Substitutions in an antibody Fv modelled against a putative pterin-4-alpha-carbinolamine dehydratase

A surface that mixes exposed hydrophobic side chains with charges of both signs poses a chemical problem: a binder must cover the former without stranding the latter away from water. The putative pterin-4-alpha-carbinolamine dehydratase of Ephemeroptericola cinctiostellae presented such a site. All structures and binding outcomes described here were computed, and none was tested by experiment.

Target sequence: MVDVSDELKNSVECLSGWDHDVLFSMIHKTFVFKNFNQAFGFMTRVALYAEQVNHHPDWRNAWNTVHVILTTVDVGGLTIKDVAMAEFMDGVHSQIQAF

Starting Fv: VH: DVQLQESGPSLVKPSQTLSLTCSVTGDSKRIYVLSWIRKFPGNRLEYMGYVDSDGDTKYNPSLKSRISITRDTSKNQYYLDLNSVTTEDTATYYCANEAGEYWGQGTLVTVSA VL: DIVLTQSPATLSVTPGNSVSLSCRASQSIFWFIHWYQQKSHESPRLLIKFVSNRESGIPSRFSGSGSGTDFTLSINSVETEDFGMYFCQQSSRNPLTFGGGTKLEIK

Modelled complex:
């Protein structure tokens, strides 16, 4: 039986474009968009998902750029919720870039 | 509080394996990630790798074929093995916890024929 | 690998004066930068994490600033106990890397 911790670590390593801060147990990524409308639209769509799953990113937006940090504060590290959020964000980013 | 202390040989011959031990005393439950860092002559620091509380490791790619980090939780000890050393591996070796909150005193290892 | 370039390599200062130490990253590390102090014959000590967050027990004369690729450690009114080496470190991307260091010495 695979350790839940091992399964999580494998899932994190499969994330494309996400960097892992091993010192503080968080993953992070920068999303760049054509303009502010796209960046804010990305954040709005992610915010709806975040509320639905009760898991929220730590992020900053400046014009067309969104900087995201994901971690699970009450655990003090990464969980599958962080991976699911990262995958959702990547999907939204892809959809926006296709238009 | 937590104390870290490195131990091992101070002289190693080229092509041999450098083996070091990091002993943890005090509240060892506060160590979630144990890292090895080395400082070369000339003050350059290199992050070598770590082992976490699950026993999983991550190594600096420049060392991946030569480095092994292991632990013995029953002894509260962590081990560094560096294979096939050369004189370029001469450095002071440190163990440290995840955020660099606790560091060992360092141990100088000279690689010389 | 992300290269961190610290400047100057050596900084001479009279105690009581203020100094700034520079760390420049080869690519954006956002705010994933940390500063360490190493005095002679001592191990490194974490001073500041994530640009500006002082570690417990670090005097308020130490402060950090910057973003993206350009970061600064400032020491307001340097004291004799502050002389030694200062290193920046990034945790944004593996492998973790350190800067080459700045030596702070008495003028």
């Amino acid at each position: 039986m695979v350790d839940v911790s091992d399964e999580l670590k494998n899932s994190v390593e499969c994330l494309s474009g996400w960097d892992h801060d091993v010192l503080f147990s968080m993953i992070h990524k920068t999303f760049v968009f054509k303009n502010f409308n796209q960046a804010f639209g990305f954040m709005t769509r992610v915010a709806l998902y975040a509320e639905q799953v009760n898991h929220h990113p730590d992020w900053r937006n400046a014009w067309n750029t969104v900087h995201v940090i994901l971690t699970t504060v009450d655990v003090g590290g990464l969980t599958i919720k962080d991976v699911a959020m990262a995958e959702f964000m990547d999907g939204v980013h892809s959809q926006i870039q296709a238009f | 509080d937590v104390q870290l202390q490195e131990s091992g040989p101070s002289l190693v011959k080229p092509s041999q394996t450098l083996s070091l031990t990091c002993s943890v005393t005090g509240d060892s439950k506060r160590i979630y990630v144990l890292s090895w860092i080395r400082k070369f002559p000339g003050n350059r620091l290199e992050y070598m790798g770590y082992v976490d509380s699950d026993g999983d490791t991550k190594y600096n790619p420049s060392l991946k074929s030569r480095i092994s980090i292991t632990r013995d939780t029953s002894k509260n000890q962590y081990y560094l093995d560096l294979n096939s050393v050369t004189t370029e591996d001469t450095a002071t070796y440190y163990c440290a916890n995840e955020a660099g909150e606790y560091w060992g005193q360092g141990t100088l290892v000279t690689v010389s024929a | 690998d992300i290269v961190l370039t610290q400047s100057p390599a050596t900084l001479s200062v009279t105690p009581g004066n203020s100094v700034s130490l520079s760390c420049r990253a080869s690519q954006s590390i956002f705010w994933f930068i940390h500063w360490y102090q190493q005095k002679s014959h001592e191990s490194p000590r974490l001073l500041i994490k994530f640009v500006s967050n002082r570690e417990s027990g670090i005097p308020s004369r130490f402060s950090g600033s910057g973003s993206g690729t350009d970061f600064t450690l400032s020491i307001n009114s340097v004291e004799t106990e502050d002389f030694g080496m200062y290193f920046c470190q990034q945790s944004s991307r593996n492998p973790l890397t350190f800067g080459g260091g700045t030596k702070l010495e008495i003028k």

The prefixes H: and L: mark the binder's heavy and light chains, numbered sequentially rather than by an antibody scheme; unprefixed residues belong to the target. In the starting model, both chains met the loop of Val22, Leu23 and Phe24. Light-chain aromatics lay across the neighbouring strands, and three CDR-H2 aspartates surrounded the helical Lys9. Each round was compared with the template, the best design up to that point.

Round 1 introduced L:F30Y/W31R/S92A/R93K, and the predicted hold on the target was firmer than that of the starting template. In CDR-L1, L:Tyr30 kept His67 and exchanged His28 and Thr30 for Arg60. L:Arg31 gave up the tryptophan's packing on Arg60, His67 and Ile69 for a salt bridge to Asp58, despite lying near the like charge of Arg60. In CDR-L3, L:Ala92 retained the backbone hydrogen bond to His28, and L:Lys93 the salt bridge to Asp19. The new ion pair may have helped, but no substitution was isolated. All four entered the template.

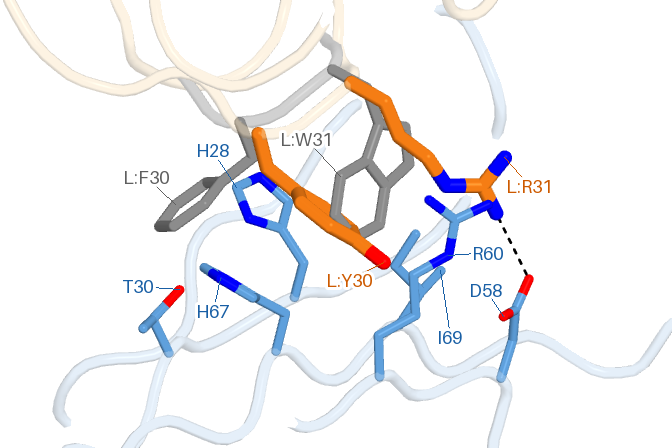
L:F30Y/W31R near Asp58, Arg60, His67 and Ile69, with old side chains in gray, new ones in orange and target residues in blue. Each close-up shows one of several predicted models, with close polar atoms joined by dashes; the description keeps to bonds found in a majority of the models.

For L:F32I/L96I in round 2, the computed verdict was steady binding, and the template was retained. L:Ile32 kept His28 but lost the ring's contacts with Met26 and Ile69, while L:Ile96 rested on Leu23 as the leucine had. The contacts did not explain why the lost packing cost so little.

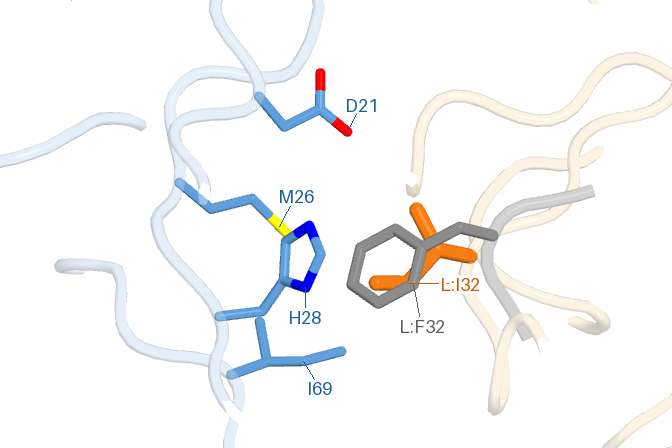
L:F32I beside Asp21, Met26, His28 and Ile69.

In round 3, L:Y30T/H34Y/S91R/K93Q was predicted to weaken binding greatly. No reliable pose emerged. The substitutions removed a ring from Arg60 and His67, enlarged the side chain against Phe24 and took away the charge facing Asp19. Arginine could in principle pair with Asp21, but may have been too long for the space from which L:Ser91 had hydrogen-bonded to it.

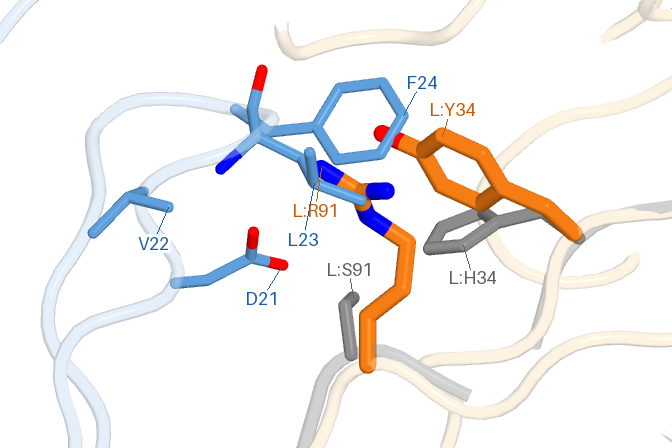
L:S91R/H34Y laid onto the earlier pose, with Asp21, Leu23 and Phe24.

Round 4 set H:E98D/L96I in neither chain's framework, pairing H:E98D in CDR-H3 with L:L96I in CDR-L3, and modelled binding was stronger than the template's. H:Glu98 had lain against Met1 and Leu23, whereas the shorter aspartate only grazed Leu23. L:Ile96 preserved its position's contact with Leu23. Drawing a carboxylate back from hydrophobic groups plausibly eased the cost of shedding water, although neither change was tried alone. Both were carried forward.

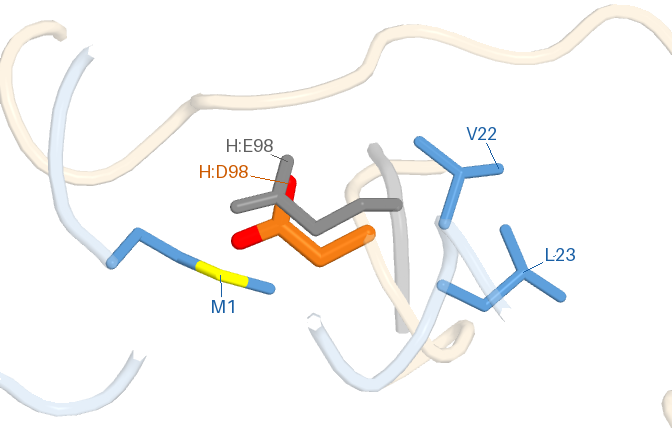
H:E98D near Met1, Val22 and Leu23.

If the binder carried H:S53G with L:F50Y, as in round 5, its affinity was expected to fall sharply. H:Gly53 brushed the target's first three residues, where serine had made no lasting contact. L:Tyr50 still covered Phe24 and Met26, but the bond from L:Ala92 to His28 disappeared. A more flexible CDR-H2 or a hydroxyl beside a nonpolar patch could have been responsible.

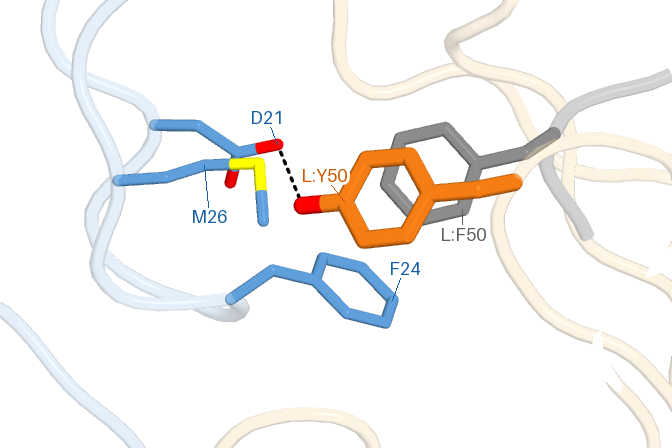
L:F50Y beside Phe24 and Met26.

With L:R31W/N94S in place in round 6, the binder was predicted to bind more loosely. In the current template, L:Arg31 lay against Arg60 without its earlier salt bridge. Tryptophan removed that repulsion and packed on Arg60 and His67, and L:Tyr30 gained a hydrogen bond to Thr30. L:Ser94 lost only a faint contact with His20. These contacts left the decline unexplained.

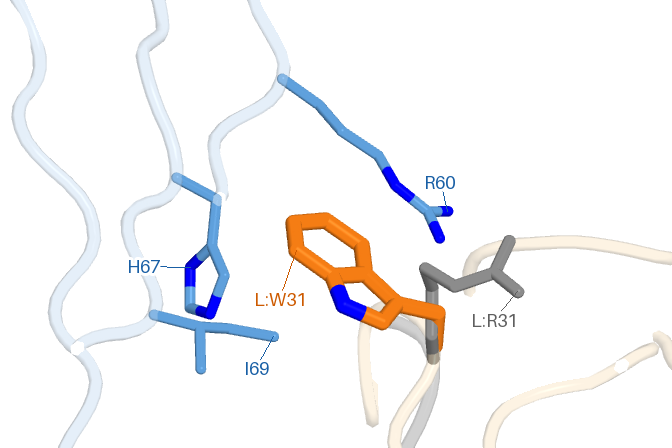
L:R31W with Arg60, His67 and Ile69.

Round 7 combined H:D52Y with L:F32I/F50M/K93I, and the modelled grip was far looser than the template's. H:Tyr52 replaced a salt bridge to Lys9 with packing on Lys9 and Val22, and L:Ile93 abandoned Asp19. L:Ile32 reached only His28, while L:Met50 kept Met26 but lost Phe24. Two ion pairs and much aromatic coverage were thus lost together, probably more than the new packing could repay.

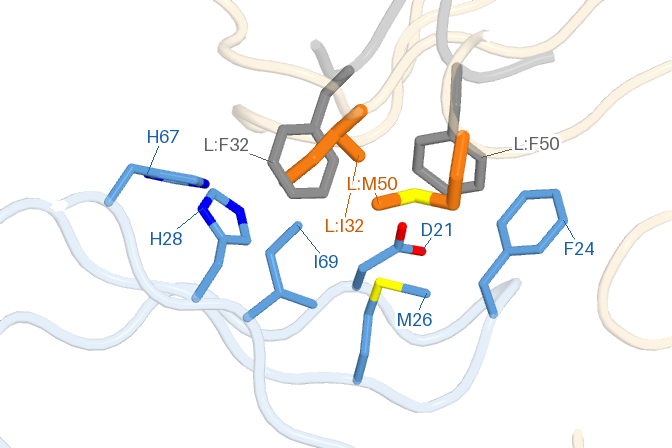
L:F32I/F50M with Phe24, Met26, His28 and Ile69.

The prediction for L:Y30W/H34V/A92I/K93N in round 8 was worsened binding. The pose shifted. L:Trp30 extended from His67 to His28 and Ile69, and L:Val34 still met Phe24. However, L:Ile92 packed on His28 in place of the backbone hydrogen bond, and neutral L:Asn93 lost Asp19. Wider hydrophobic contact apparently did not compensate for these polar links.

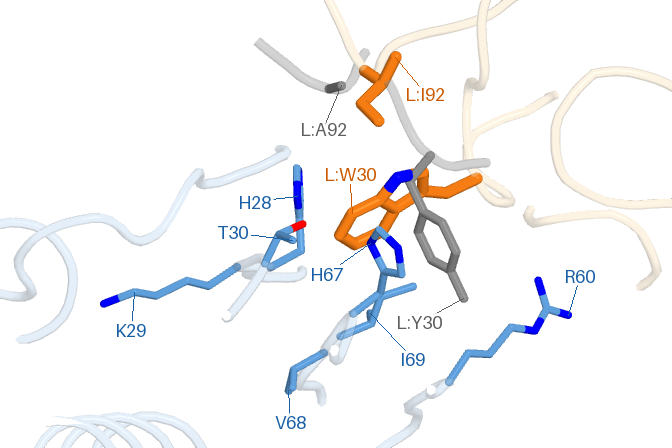
L:Y30W/A92I near His28, His67 and Ile69.

In round 9, H:D98M with L:Y30H/F32L/S91M was computed to weaken binding severely. The Fv adopted a different pose. L:His30 and L:Leu32 left the strands for Glu7, L:Met91 exchanged Asp21 for Asn10 and Cys14, and H:Met98 lay against Asn10, Glu13 and Cys14. The move suggested that the altered loops no longer complemented the original site.

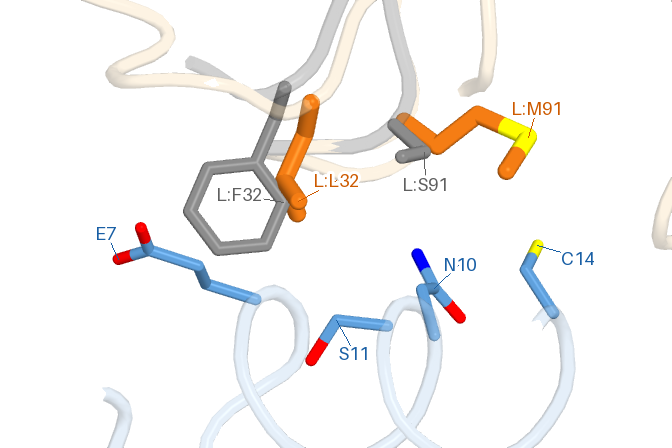
L:F32L/S91M with Glu7, Asn10, Ser11 and Cys14, the old binder laid onto the new pose.

Against the template, the H:D54S and L:S91Y variant of round 10 was far weaker in prediction. No credible complex was obtained. H:Asp54 had paired with Lys9, although it also lay near the acidic Asp3 and Asp6. Serine removed both attraction and repulsion, while tyrosine placed a large ring where L:Ser91 had bonded to Asp21, possibly crowding it.

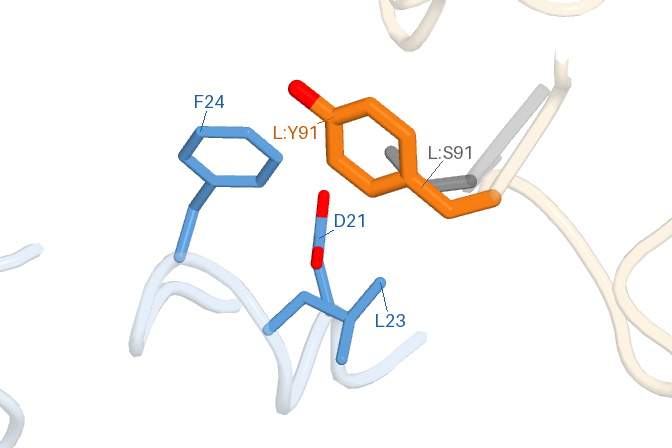
L:S91Y laid onto the earlier pose, with Asp21, Leu23 and Phe24.

Given H:Y32W/S35E/Y50N with L:F32M in round 11, affinity was expected to drop steeply. The model settled on no dependable pose. H:Tyr32 had lacked a stable contact, but H:Tyr50 had covered Val22, and L:Phe32 had spanned Asp21, Met26, His28 and Ile69. Losing both of these rings while placing a carboxylate near Leu23 probably suited this largely hydrophobic region poorly.

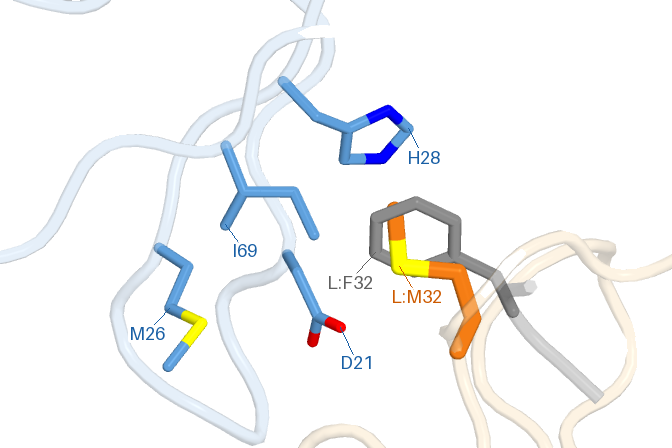
L:F32M beside Asp21, Met26, His28 and Ile69.

Once H:Y32R and L:A92V were introduced in round 12, the binder was modelled as binding much more loosely. H:Arg32 made new hydrogen bonds to the backbone of Val22 and Leu23 and packed on Ser25. L:Val92, like the earlier isoleucine, touched His28 but lost the backbone bond. A branched side chain may have held the main chain away, though the arginine could not be excluded as a cause.

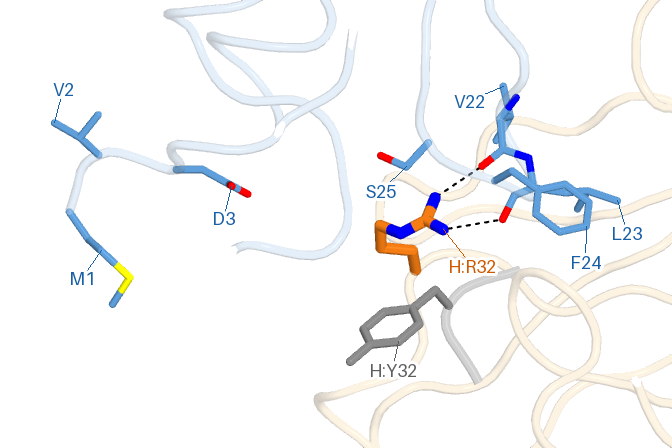
H:Y32R with Val22, Leu23 and Ser25.

Round 13 paired H:D98N with L:Y30N, giving a looser predicted hold than the template's. H:Asn98 skimmed Leu23 as the aspartate had. L:Asn30 traded packing on His67 for a hydrogen bond to Arg60, and L:Arg31 regained Asp58. An exposed hydrogen bond competes with water and may have been worth less than the ring it replaced.

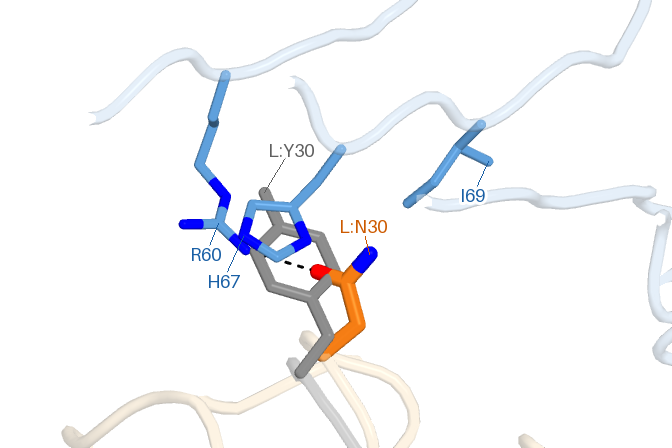
L:Y30N near Arg60, His67 and Ile69.

For H:V33K with L:Y30S/Q89M/S91R in round 14, the computed verdict was much worse binding. No pose could be assigned with confidence. H:Val33 and L:Gln89 had both bordered Leu23, so the lysine brought charge toward a nonpolar group. The variant also lost the ring on His67 and again put arginine opposite Asp21, leaving several possible causes.

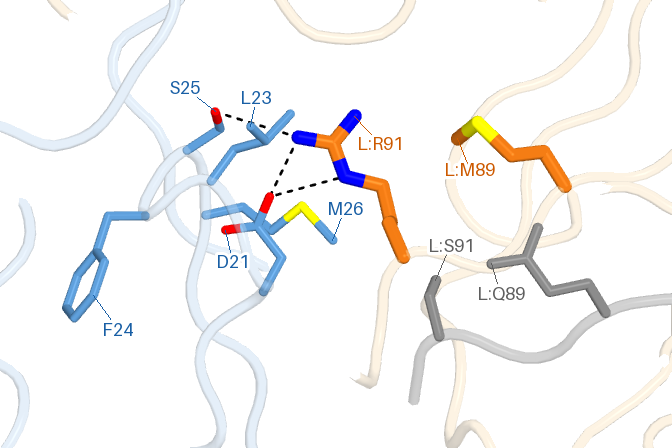
L:S91R/Q89M with Asp21, Leu23 and Phe24.

In round 15, H:Y32K with L:S91T was predicted to strengthen binding. H:Lys32 hydrogen-bonded to the backbone of Gly76, in a loop that the tyrosine had not engaged. L:Thr91 preserved the bond to Asp21, and L:Tyr30 gained Ile69. Lysine's reach and threonine's retention of a compact hydroxyl side chain offered a plausible joint explanation. Both entered the template.

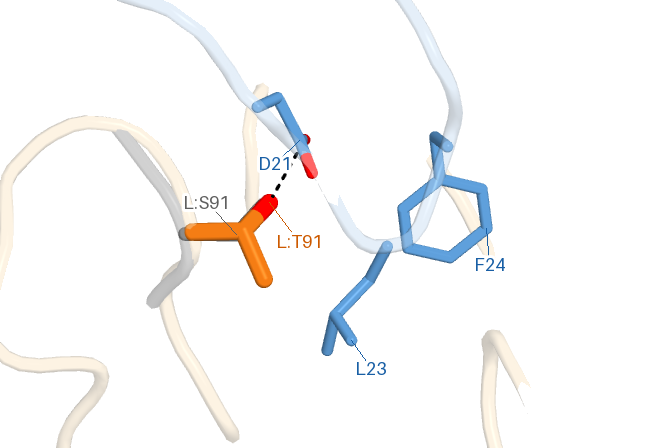
L:S91T beside Asp21, Leu23 and Phe24.

Round 16 compared H:A99V and L:F50D together against the new template, and computed binding was far weaker. H:Val99 still met Phe24, as alanine had. L:Asp50 lost both Phe24 and Met26, and L:Phe32 lost Asp21. A short carboxylate was an unlikely substitute for a ring on this hydrophobic patch, although the added bulk of valine may also have mattered.

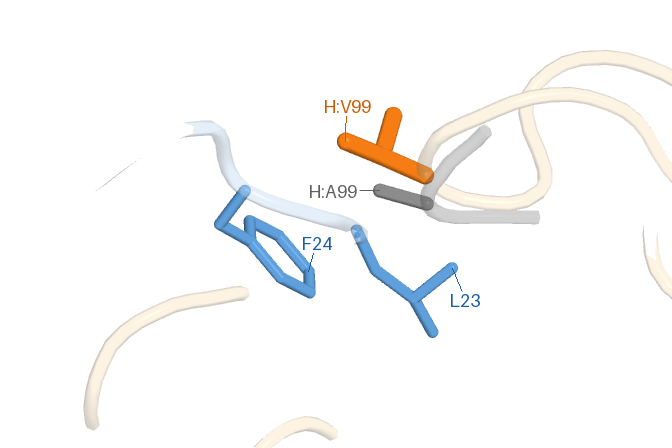
H:A99V with Leu23 and Phe24.

Were the binder to carry L:A92L/N94V, as in round 17, its predicted affinity would fall substantially. L:Leu92 packed on His28 without the backbone bond, and L:Val94 lost the light touch on His20. Between them, the unchanged L:Lys93 lost its salt bridge to Asp19, suggesting that the larger side chain at L:92 or its partner substitution had displaced this stretch of CDR-L3.

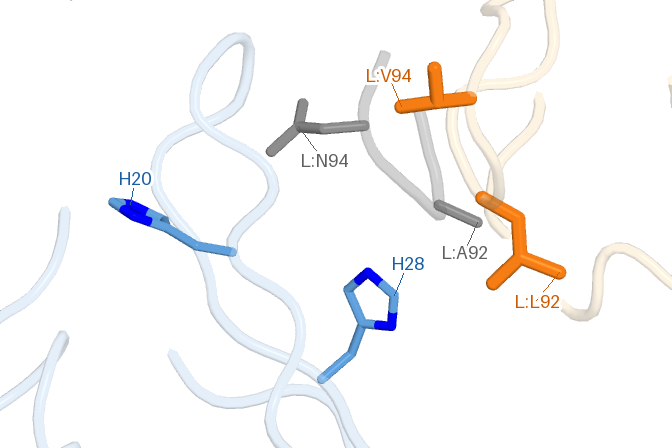
L:A92L/N94V near His20 and His28.

With H:Y50D and L:Y30T in round 18, the binder was predicted to bind far more loosely. No convincing pose remained. One tyrosine had covered Val22 and the other Arg60, His67 and Ile69, and the small polar replacements presumably could not span either surface.

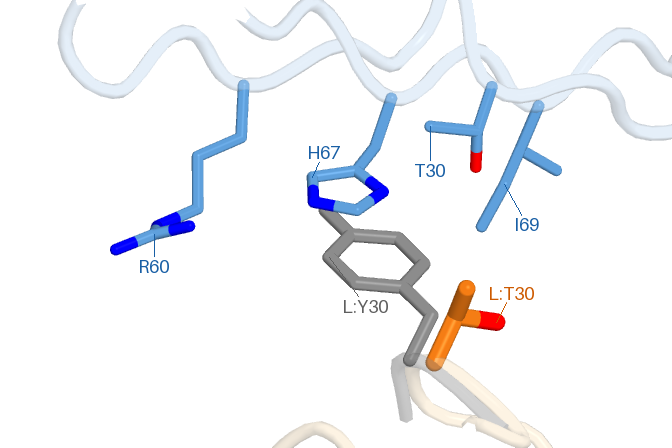
L:Y30T laid onto the earlier pose, with Thr30, Arg60, His67 and Ile69.

The best design was therefore that of round 15, carrying H:Y32K/E98D and L:F30Y/W31R/S91T/S92A/R93K/L96I. Its predicted binding was far better than that of the starting Fv, although the modelled interface was only moderately confident.

Final Fv: VH: DVQLQESGPSLVKPSQTLSLTCSVTGDSKRIKVLSWIRKFPGNRLEYMGYVDSDGDTKYNPSLKSRISITRDTSKNQYYLDLNSVTTEDTATYYCANDAGEYWGQGTLVTVSA VL: DIVLTQSPATLSVTPGNSVSLSCRASQSIYRFIHWYQQKSHESPRLLIKFVSNRESGIPSRFSGSGSGTDFTLSINSVETEDFGMYFCQQTAKNPITFGGGTKLEIK

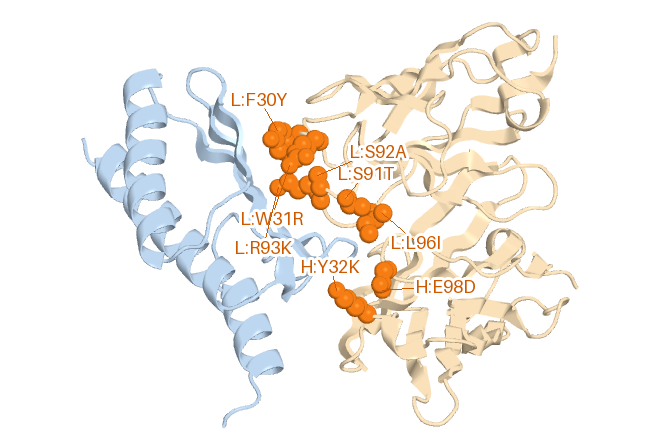
The final complex, with the target in pale blue, the binder in pale orange and side chains that differ from the start as orange spheres.

The predictions favored a hydrophobic centre bordered by matched polar groups, with the caveat that every substitution was made in company. Rings were preferred at H:50 against Val22, at L:50 against Phe24 and Met26, and at L:30 against Arg60, His67 and Ile69. L:Phe32 covered the strands broadly, though isoleucine was tolerated once. H:Ala99 and L:His34 on Phe24, and L:Ile96 on Leu23, completed the centre. Around it, the favored design placed aspartates at H:52, H:54 and H:56 for Lys9, positive charges at L:93 for Asp19 and, less consistently, at L:31 for Asp58, lysine at H:32 for the Gly76 backbone, and a short aspartate at H:98.

The models were particularly consistent in favoring small residues in CDR-L3: serine or threonine at L:91 to bond with Asp21, and serine or alanine at L:92 to preserve the backbone bond to His28. They argued against bulk at either position, against neutralizing L:93 or the partners of Lys9, and against replacing the central rings with small polar or charged side chains.